# Editing a minibinder against a hemerythrin-like protein

The target was a hemerythrin-like domain-containing protein from unclassified Betaproteobacteria.

Target sequence: MELKTPTPLKSEHQALYAEINQAAKLQDRTGKATRLVARLIERHFAKEEEFALPPLGLLPALAQGTIEPGMAAAITMAARLHDELPDLLAEQRVIVAALEELMAAAESEGHAELVGFAEKLMLHEEIEQQVSYPTAILIGKYLQLRLKT

Starting binder: RRRRRRRRRLPRAQAFVAYLLDKIISRNDDDDDDDDGDDDDDIDVAIPRFFRAVELLLERRASREEA

Predicted complex (target, then binder):
Amino acid sequence: MELKTPTPLKSEHQALYAEINQAAKLQDRTGKATRLVARLIERHFAKEEEFALPPLGLLPALAQGTIEPGMAAAITMAARLHDELPDLLAEQRVIVAALEELMAAAESEGHAELVGFAEKLMLHEEIEQQVSYPTAILIGKYLQLRLKT
Amino acid sequence: RRRRRRRRRLPRAQAFVAYLLDKIISRNDDDDDDDDGDDDDDIDVAIPRFFRAVELLLERRASREEA
Repeated sequence: MELKTPTPLKSEHQALYAEINQAAKLQDRTGKATRLVARLIERHFAKEEEFALPPLGLLPALAQGTIEPGMAAAITMAARLHDELPDLLAEQRVIVAALEELMAAAESEGHAELVGFAEKLMLHEEIEQQVSYPTAILIGKYLQLRLKT
Repeated sequence: RRRRRRRRRLPRAQAFVAYLLDKIISRNDDDDDDDDGDDDDDIDVAIPRFFRAVELLLERRASREEA
């Protein structure tokens, strides 16, 4: 079974990345901050889509009580997520620090829309920390129990 | 206060995941004694219900981000 990041989550990543890149053309302090954030989330989102988010694609089936042998592919991804969680959380702390600089620059230079963007991306990161990552790890452990692998 | 508690409600999912993980680990460590079924029934109901709740949360968040 090939697991892919759920379309709504991948679309969210694509939208956030597109929004920040529109502001990357600015030639002020805000523009410099947006280019840093864009670089950071490009790398971070790619890692998440490689192994952290694909297990969440099983949620509809698992929510209905469906367990299939092909779901075992999620166990490997979730185990990698569990092992690399400290690194992912460290990356998110760097992203949050960059967003704090973006907010300061945007407030100083009158880019109110980018203050709102930074808050939106901070919330995105917090939901991953509090919900998405723990749930993906739980999926892996639950499948280990149910598939006894 | 309630406003500070509102922010900390996002950690509520983490705490519940930790609780569910503990029940899974206890079941795996204990033995193959599935005797009482009550704990097994709780896991077999609680975990899919949690997955459904997360599914709905992530769908709603993604929809709002697109708007």

All structures and binding effects described here were computed, and none is an experimental finding.

## L10S/P11Y/L21I

The first candidate, L10S/P11Y/L21I, was predicted to be harmless but no improvement, so the starting binder remained the parent. On the binder's first helix, I21 kept leucine's contact with target L138 but lost K141. S10 gave up only a glancing touch on target Q130, and position 11 had no lasting contact before or after. Little, it seems, was at stake.

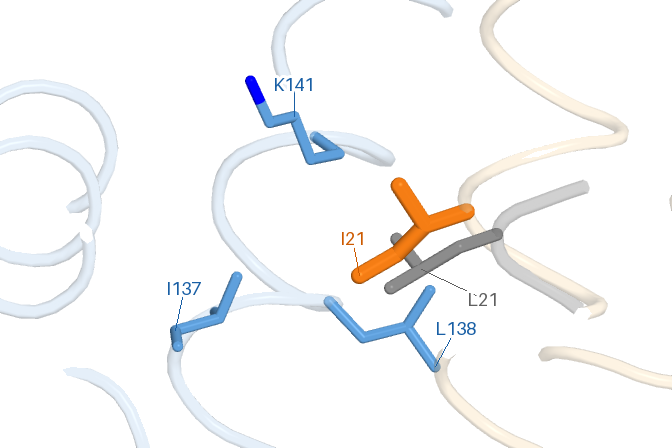
Binder edit L21I beside target I137, L138 and K141, with the old side chain in gray, the new one in orange and target residues in blue. Throughout, dashed lines are the polar contacts of just the one model drawn; the description keeps to bonds found in a majority of the models.

## P48L/R61F

P48L/R61F, on the second helix, came out neutral in the prediction and was not kept. Binder R61 had formed a salt bridge with target E12 while resting on I127. Phenylalanine gave up the charge pair and lay against target L123 and I127, while binder L48 added target G65 to proline's contact with A63. New nonpolar contact may have offset the lost bridge.

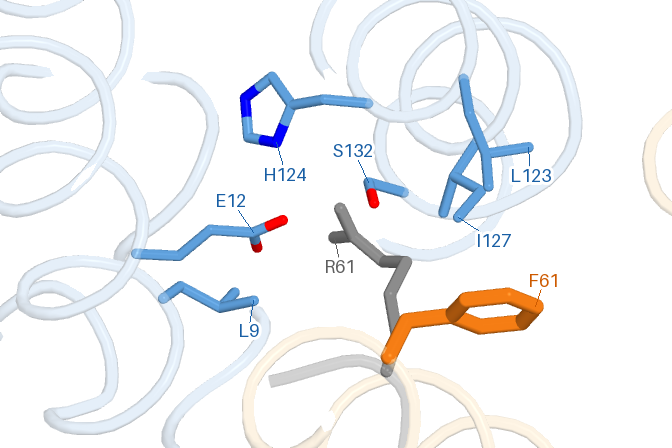
R61F among target L9, E12, L123, H124, I127 and S132.

## I24F/I43F/R61Y

The prediction for I24F/I43F/R61Y was harmful. Binder I24 had nestled against target K141, Y142 and L145, but F24 held none of them. The other edits added contacts: F43 met target Y142 and L145, and Y61 replaced the salt bridge to target E12 with a hydrogen bond while also reaching L123 and H124. Losing isoleucine's fit was a plausible cost, though the edits were not tested separately.

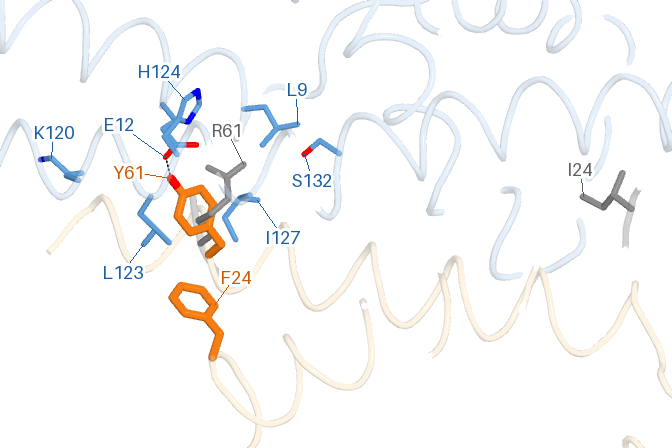
R61Y and I24F, shown with target L9, E12, K120, L123, H124, I127 and S132.

## L10Y/P11Q/L21F

L10Y/P11Q/L21F was also predicted to be harmful. Binder Y10 reached target I127, F21 kept L138 while swapping K141 for I137, and Q11 stayed out of contact. Elsewhere, binder R27, F50 and L57 lost their contacts with target L145, T135 and V131, respectively. Since smaller replacements at 10 and 21 had been tolerated, the rings may have disturbed how the helices sat.

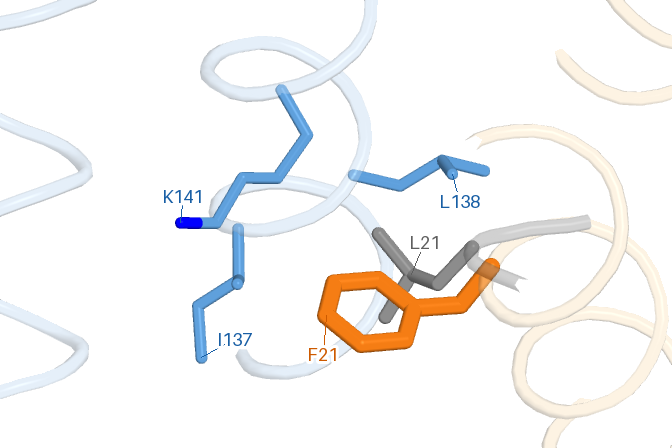
L21F next to target I137, L138 and K141.

## N28M/D44S

With N28M/D44S, the predicted effect was harmless, and the parent stayed. Binder N28 had only brushed target L145, whereas methionine lay against Q144. Serine at binder position 44 dropped aspartate's faint contacts with target Y142 and R146. Neither original residue appeared to contribute much in this parent.

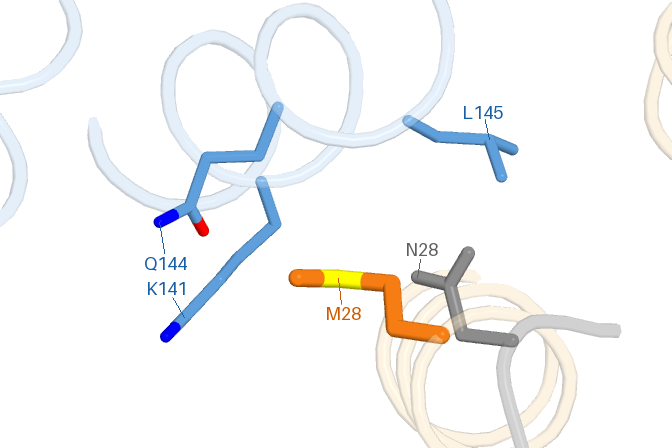
N28M near target K141, Q144 and L145.

## D44I/P48R/E65M

D44I/P48R/E65M was predicted to be helpful and became the new parent. Binder I44 settled against target Y142 and R146, which aspartate had only grazed. Where P48 had simply leaned on target A63, arginine hydrogen-bonded to the backbone of A63 and Q64 and touched G65. Binder M65 lay against target E12, whereas glutamate had barely reached K120.

Arginine suits the exposed carbonyls at a helix end, and removing a negative charge near target E12 could also have helped. No single edit could be given the credit.

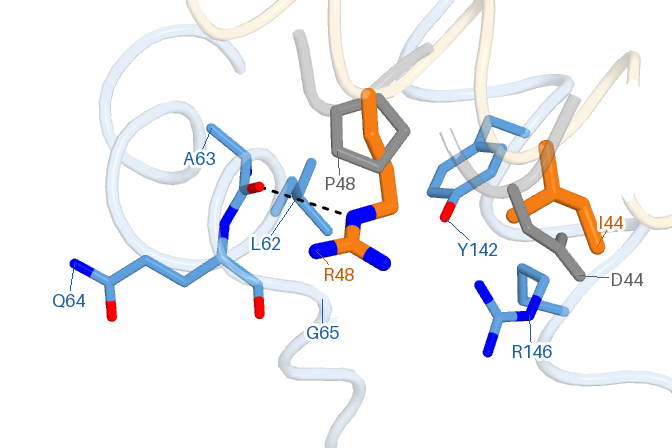
P48R and D44I with target L62, A63, Q64, G65, Y142 and R146.

## L58V/M65L

L58V/M65L left predicted binding about where it was and was set aside. Binder L58 had skimmed target L9, L59 and S132, while valine made firmer contact with P8 and L9. Binder L65 touched target E12 just as methionine had. Both swaps preserved nonpolar character, which may explain the tolerance.

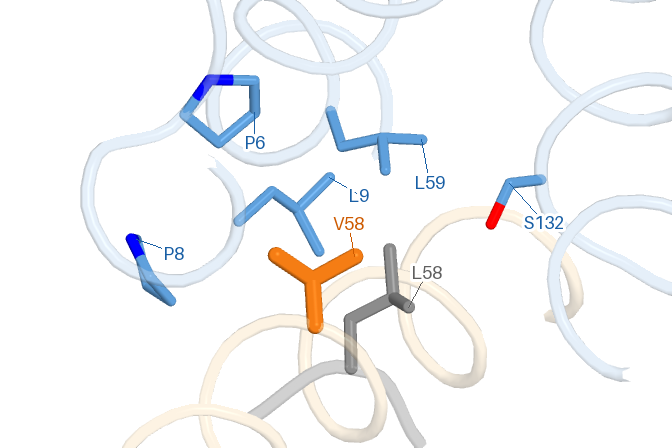
L58V among target P6, P8, L9, L59 and S132.

## Q14S/L57F

Q14S/L57F earned a helpful prediction, and both edits were carried forward. Binder L57 had no steady partner in this parent, but the larger phenylalanine reached target I127, a good nonpolar match for its ring. Binder S14 only grazed target Q130, which glutamine had lain against. The new ring contact was the more visible gain, although a benefit from the smaller serine could not be excluded.

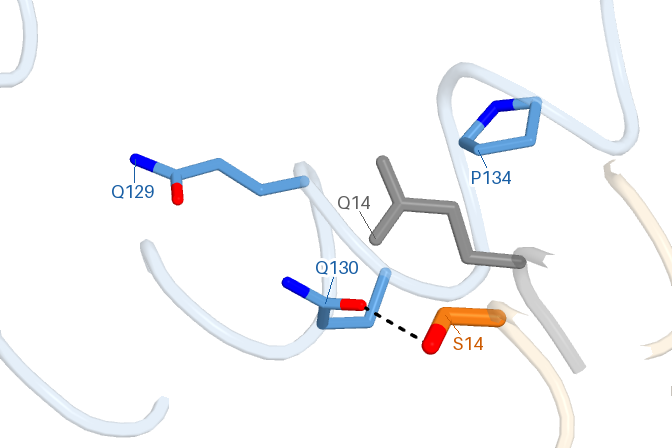
Q14S beside target Q129, Q130 and P134.

## A13Y/V54S

A13Y/V54S was predicted to do harm. Binder V54 had fitted against target L59, V131 and T135, and serine retained only L59. Nearby, binder F51 also lost target T135. Y13 made firmer contact with target V131 than alanine had, but this apparently could not make up for placing a small polar group on a largely hydrophobic patch.

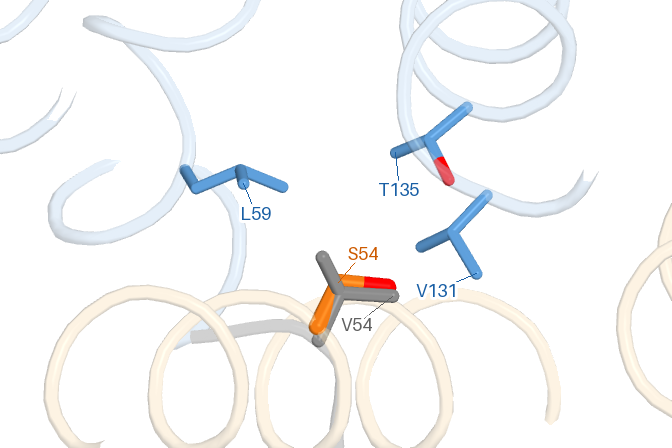
V54S facing target L59, V131 and T135.

## F50M/V54Q

The predicted effect of F50M/V54Q was severely harmful. In the parent, binder F50 covered target T135 and L138, next to V54 on L59, V131 and T135. The candidate could not be placed on the target with confidence, so its new contacts were unknown. Replacing a rigid ring with a flexible chain while adding a polar amide may have undone the hydrophobic center of the interface.

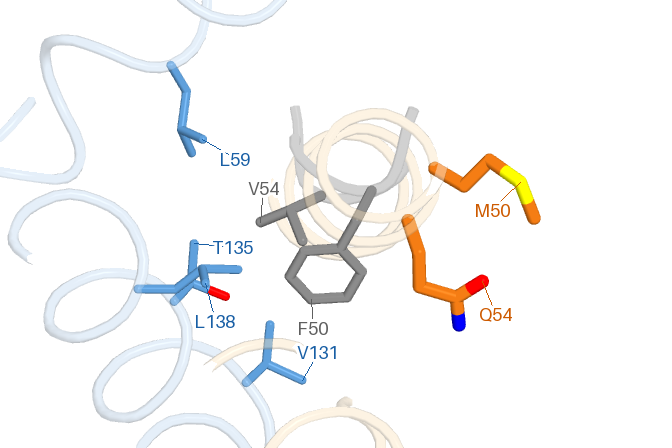
V54Q and F50M laid onto the parent's pose, with target L59, V131, T135 and L138.

## A13L/R64V

A13L/R64V was helpful by prediction, and this candidate took over as parent. Binder A13 had scarcely reached target Q130 and V131, whereas leucine sat against V131. Binder L10, though unedited, gained contacts with target I127, Q130 and V131, suggesting that the two leucines formed a small hydrophobic cluster. Binder position 64 had no steady contact as arginine or valine, so the contacts did not reveal any part it played.

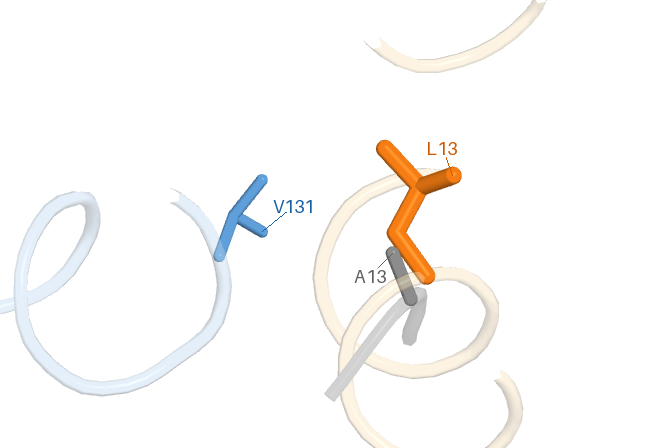
A13L against target V131.

## N28I/D40Y/L58F

N28I/D40Y/L58F was predicted to be harmful, and the parent was retained. In this parent, binder N28 hydrogen-bonded to the backbone of target K141. Isoleucine's side chain cannot do that, and it rested on K141, Q144 and L145 instead. Y40 found target L145, where aspartate had had no partner, and F58 expanded leucine's faint contacts to target L9, L56, L59, V131 and S132.

However, binder L10 lost target E126 and V131, and binder S14 slipped from Q130. The added bulk may have cost more elsewhere than it gained locally.

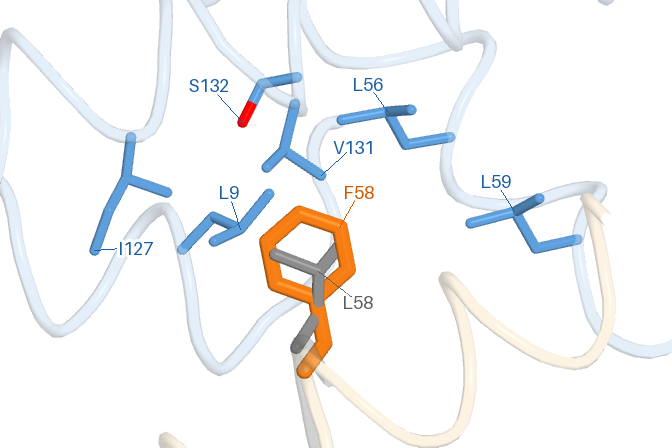
L58F surrounded by target L9, L56, L59, I127, V131 and S132.

## I24E/E55M/A62L

For I24E/E55M/A62L, the prediction was strongly harmful. Binder E24 kept target L145 but lost K141 and Y142, and it formed no salt bridge with the lysine. M55 added target L59 to glutamate's contact with P60, and binder L62 reached target P8, L9 and E12, where alanine had just brushed P8. Binder L10 lost most of its partners. As with F24, the loss of isoleucine's fit was a likely contributor, though it was not isolated.

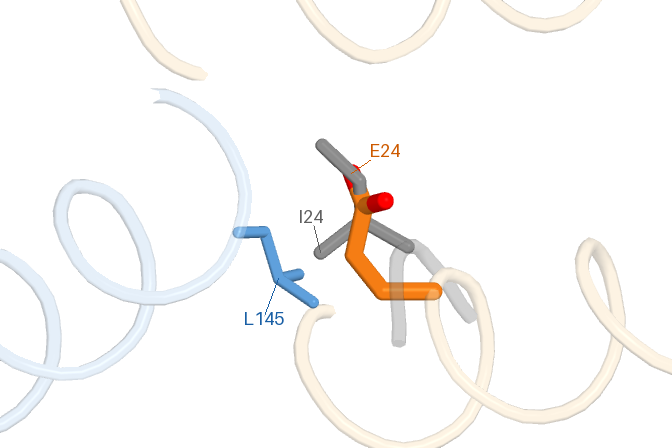
I24E near target L145, with the old binder laid onto the new pose.

## N28I/R52G

N28I/R52G was predicted to be harmful too. Binder I28 traded the hydrogen bond to target K141 for contact with Q144 and L145. Binder R52 had bonded to the backbone of target A63, which glycine hardly touched, and glycine also tends to weaken helices. A new salt bridge between binder D39 and target R146 apparently did not compensate.

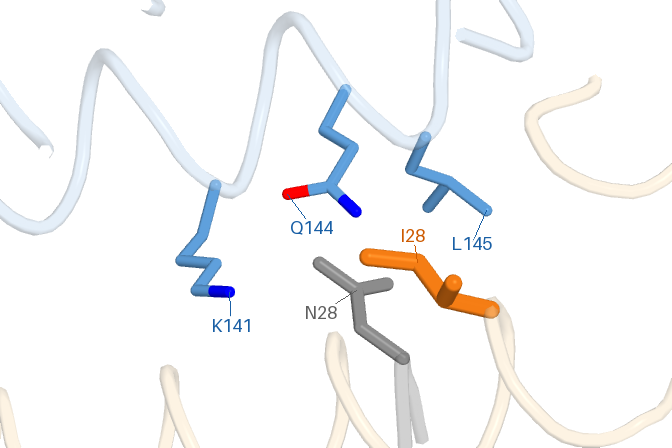
N28I with target K141, Q144 and L145.

## I25V/N28I

Pairing the edits as I25V/N28I gave another harmful prediction. The shorter V25 lost isoleucine's contact with target K141, and I28 again lay on Q144 and L145 without the hydrogen bond. Further along the helix, binder S14 lost its bond to the backbone of target Q130, and binder L10 left I127 and V131. The whole helix may have shifted slightly.

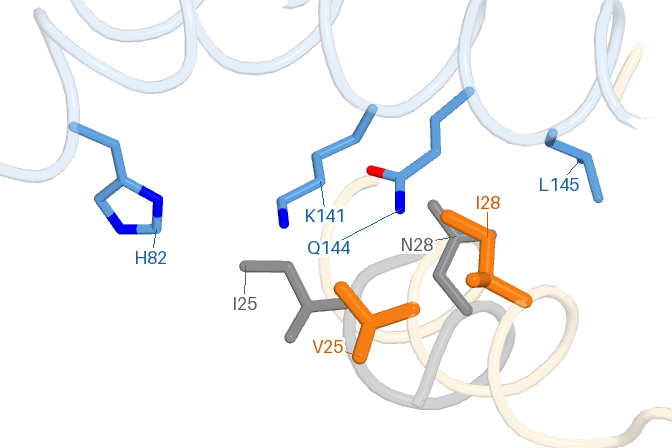
N28I and I25V with target H82, K141, Q144 and L145.

## L10A/N28I

L10A/N28I was likewise predicted to be harmful. Binder L10 had spanned target E126, I127, Q130 and V131, and alanine held none of them. I28 once more swapped the K141 bond for Q144 and L145, while binder S14 lost target Q130 and V17 lost L138.

Every candidate containing N28I fared worse, which implicated that edit, although it never appeared alone. The earlier tolerance of S10 and M28 came in a parent where those positions barely met the target, so their importance probably depended on the rest of the design.

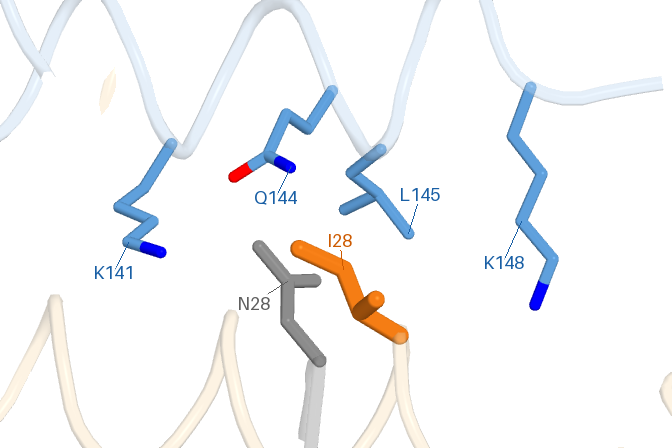
N28I alongside target K141, Q144, L145 and K148.

## The final design

The best design combined D44I/P48R/E65M, Q14S/L57F and A13L/R64V. It was predicted to bind far better than the starting binder, with a confidently modelled interface.

Final binder: RRRRRRRRRLPRLSAFVAYLLDKIISRNDDDDDDDDGDDDDDIIVAIRRFFRAVELFLERRASVMEA

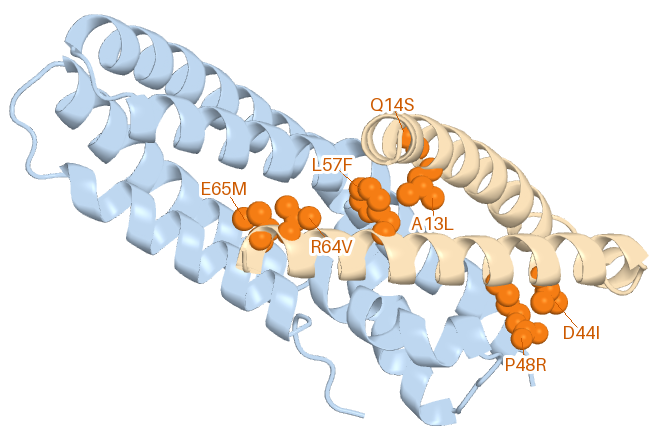
The whole final complex, with the target in pale blue, the binder in pale orange and side chains that differ from the start as orange spheres.

## What this target wants

The predictions favored a hydrophobic center. Binder F50, F51 and V54 covered the patch around target L59, T135 and L138, with the never-edited F51 reaching most widely. Binder V17, L20, L21 and I47 also converged on target L138. Around this center, aliphatic side chains suited binder positions 24 and 44 near target Y142, and positions 10 and 13 near V131. The ring of binder F57 covered target I127, and binder M65 lay against E12 and K120.

At the edges, the favored designs had hydrogen bonds to the target's backbone: binder S14 to Q130, N28 to K141, R48 to Q64 and R52 to A63. Binder R61 paired with target E12, though a candidate without that salt bridge was tolerated.

The predictions went against candidates with a polar residue at binder position 54, phenylalanine or glutamate at 24, or isoleucine at 28. Those with new aromatic rings at 10, 13, 21 or 58 also fared worse, despite local gains in contact. Because edits always came in groups, these remain inferences, but the overall pattern favored filling gaps while preserving the existing hydrophobic fit and backbone hydrogen bonds.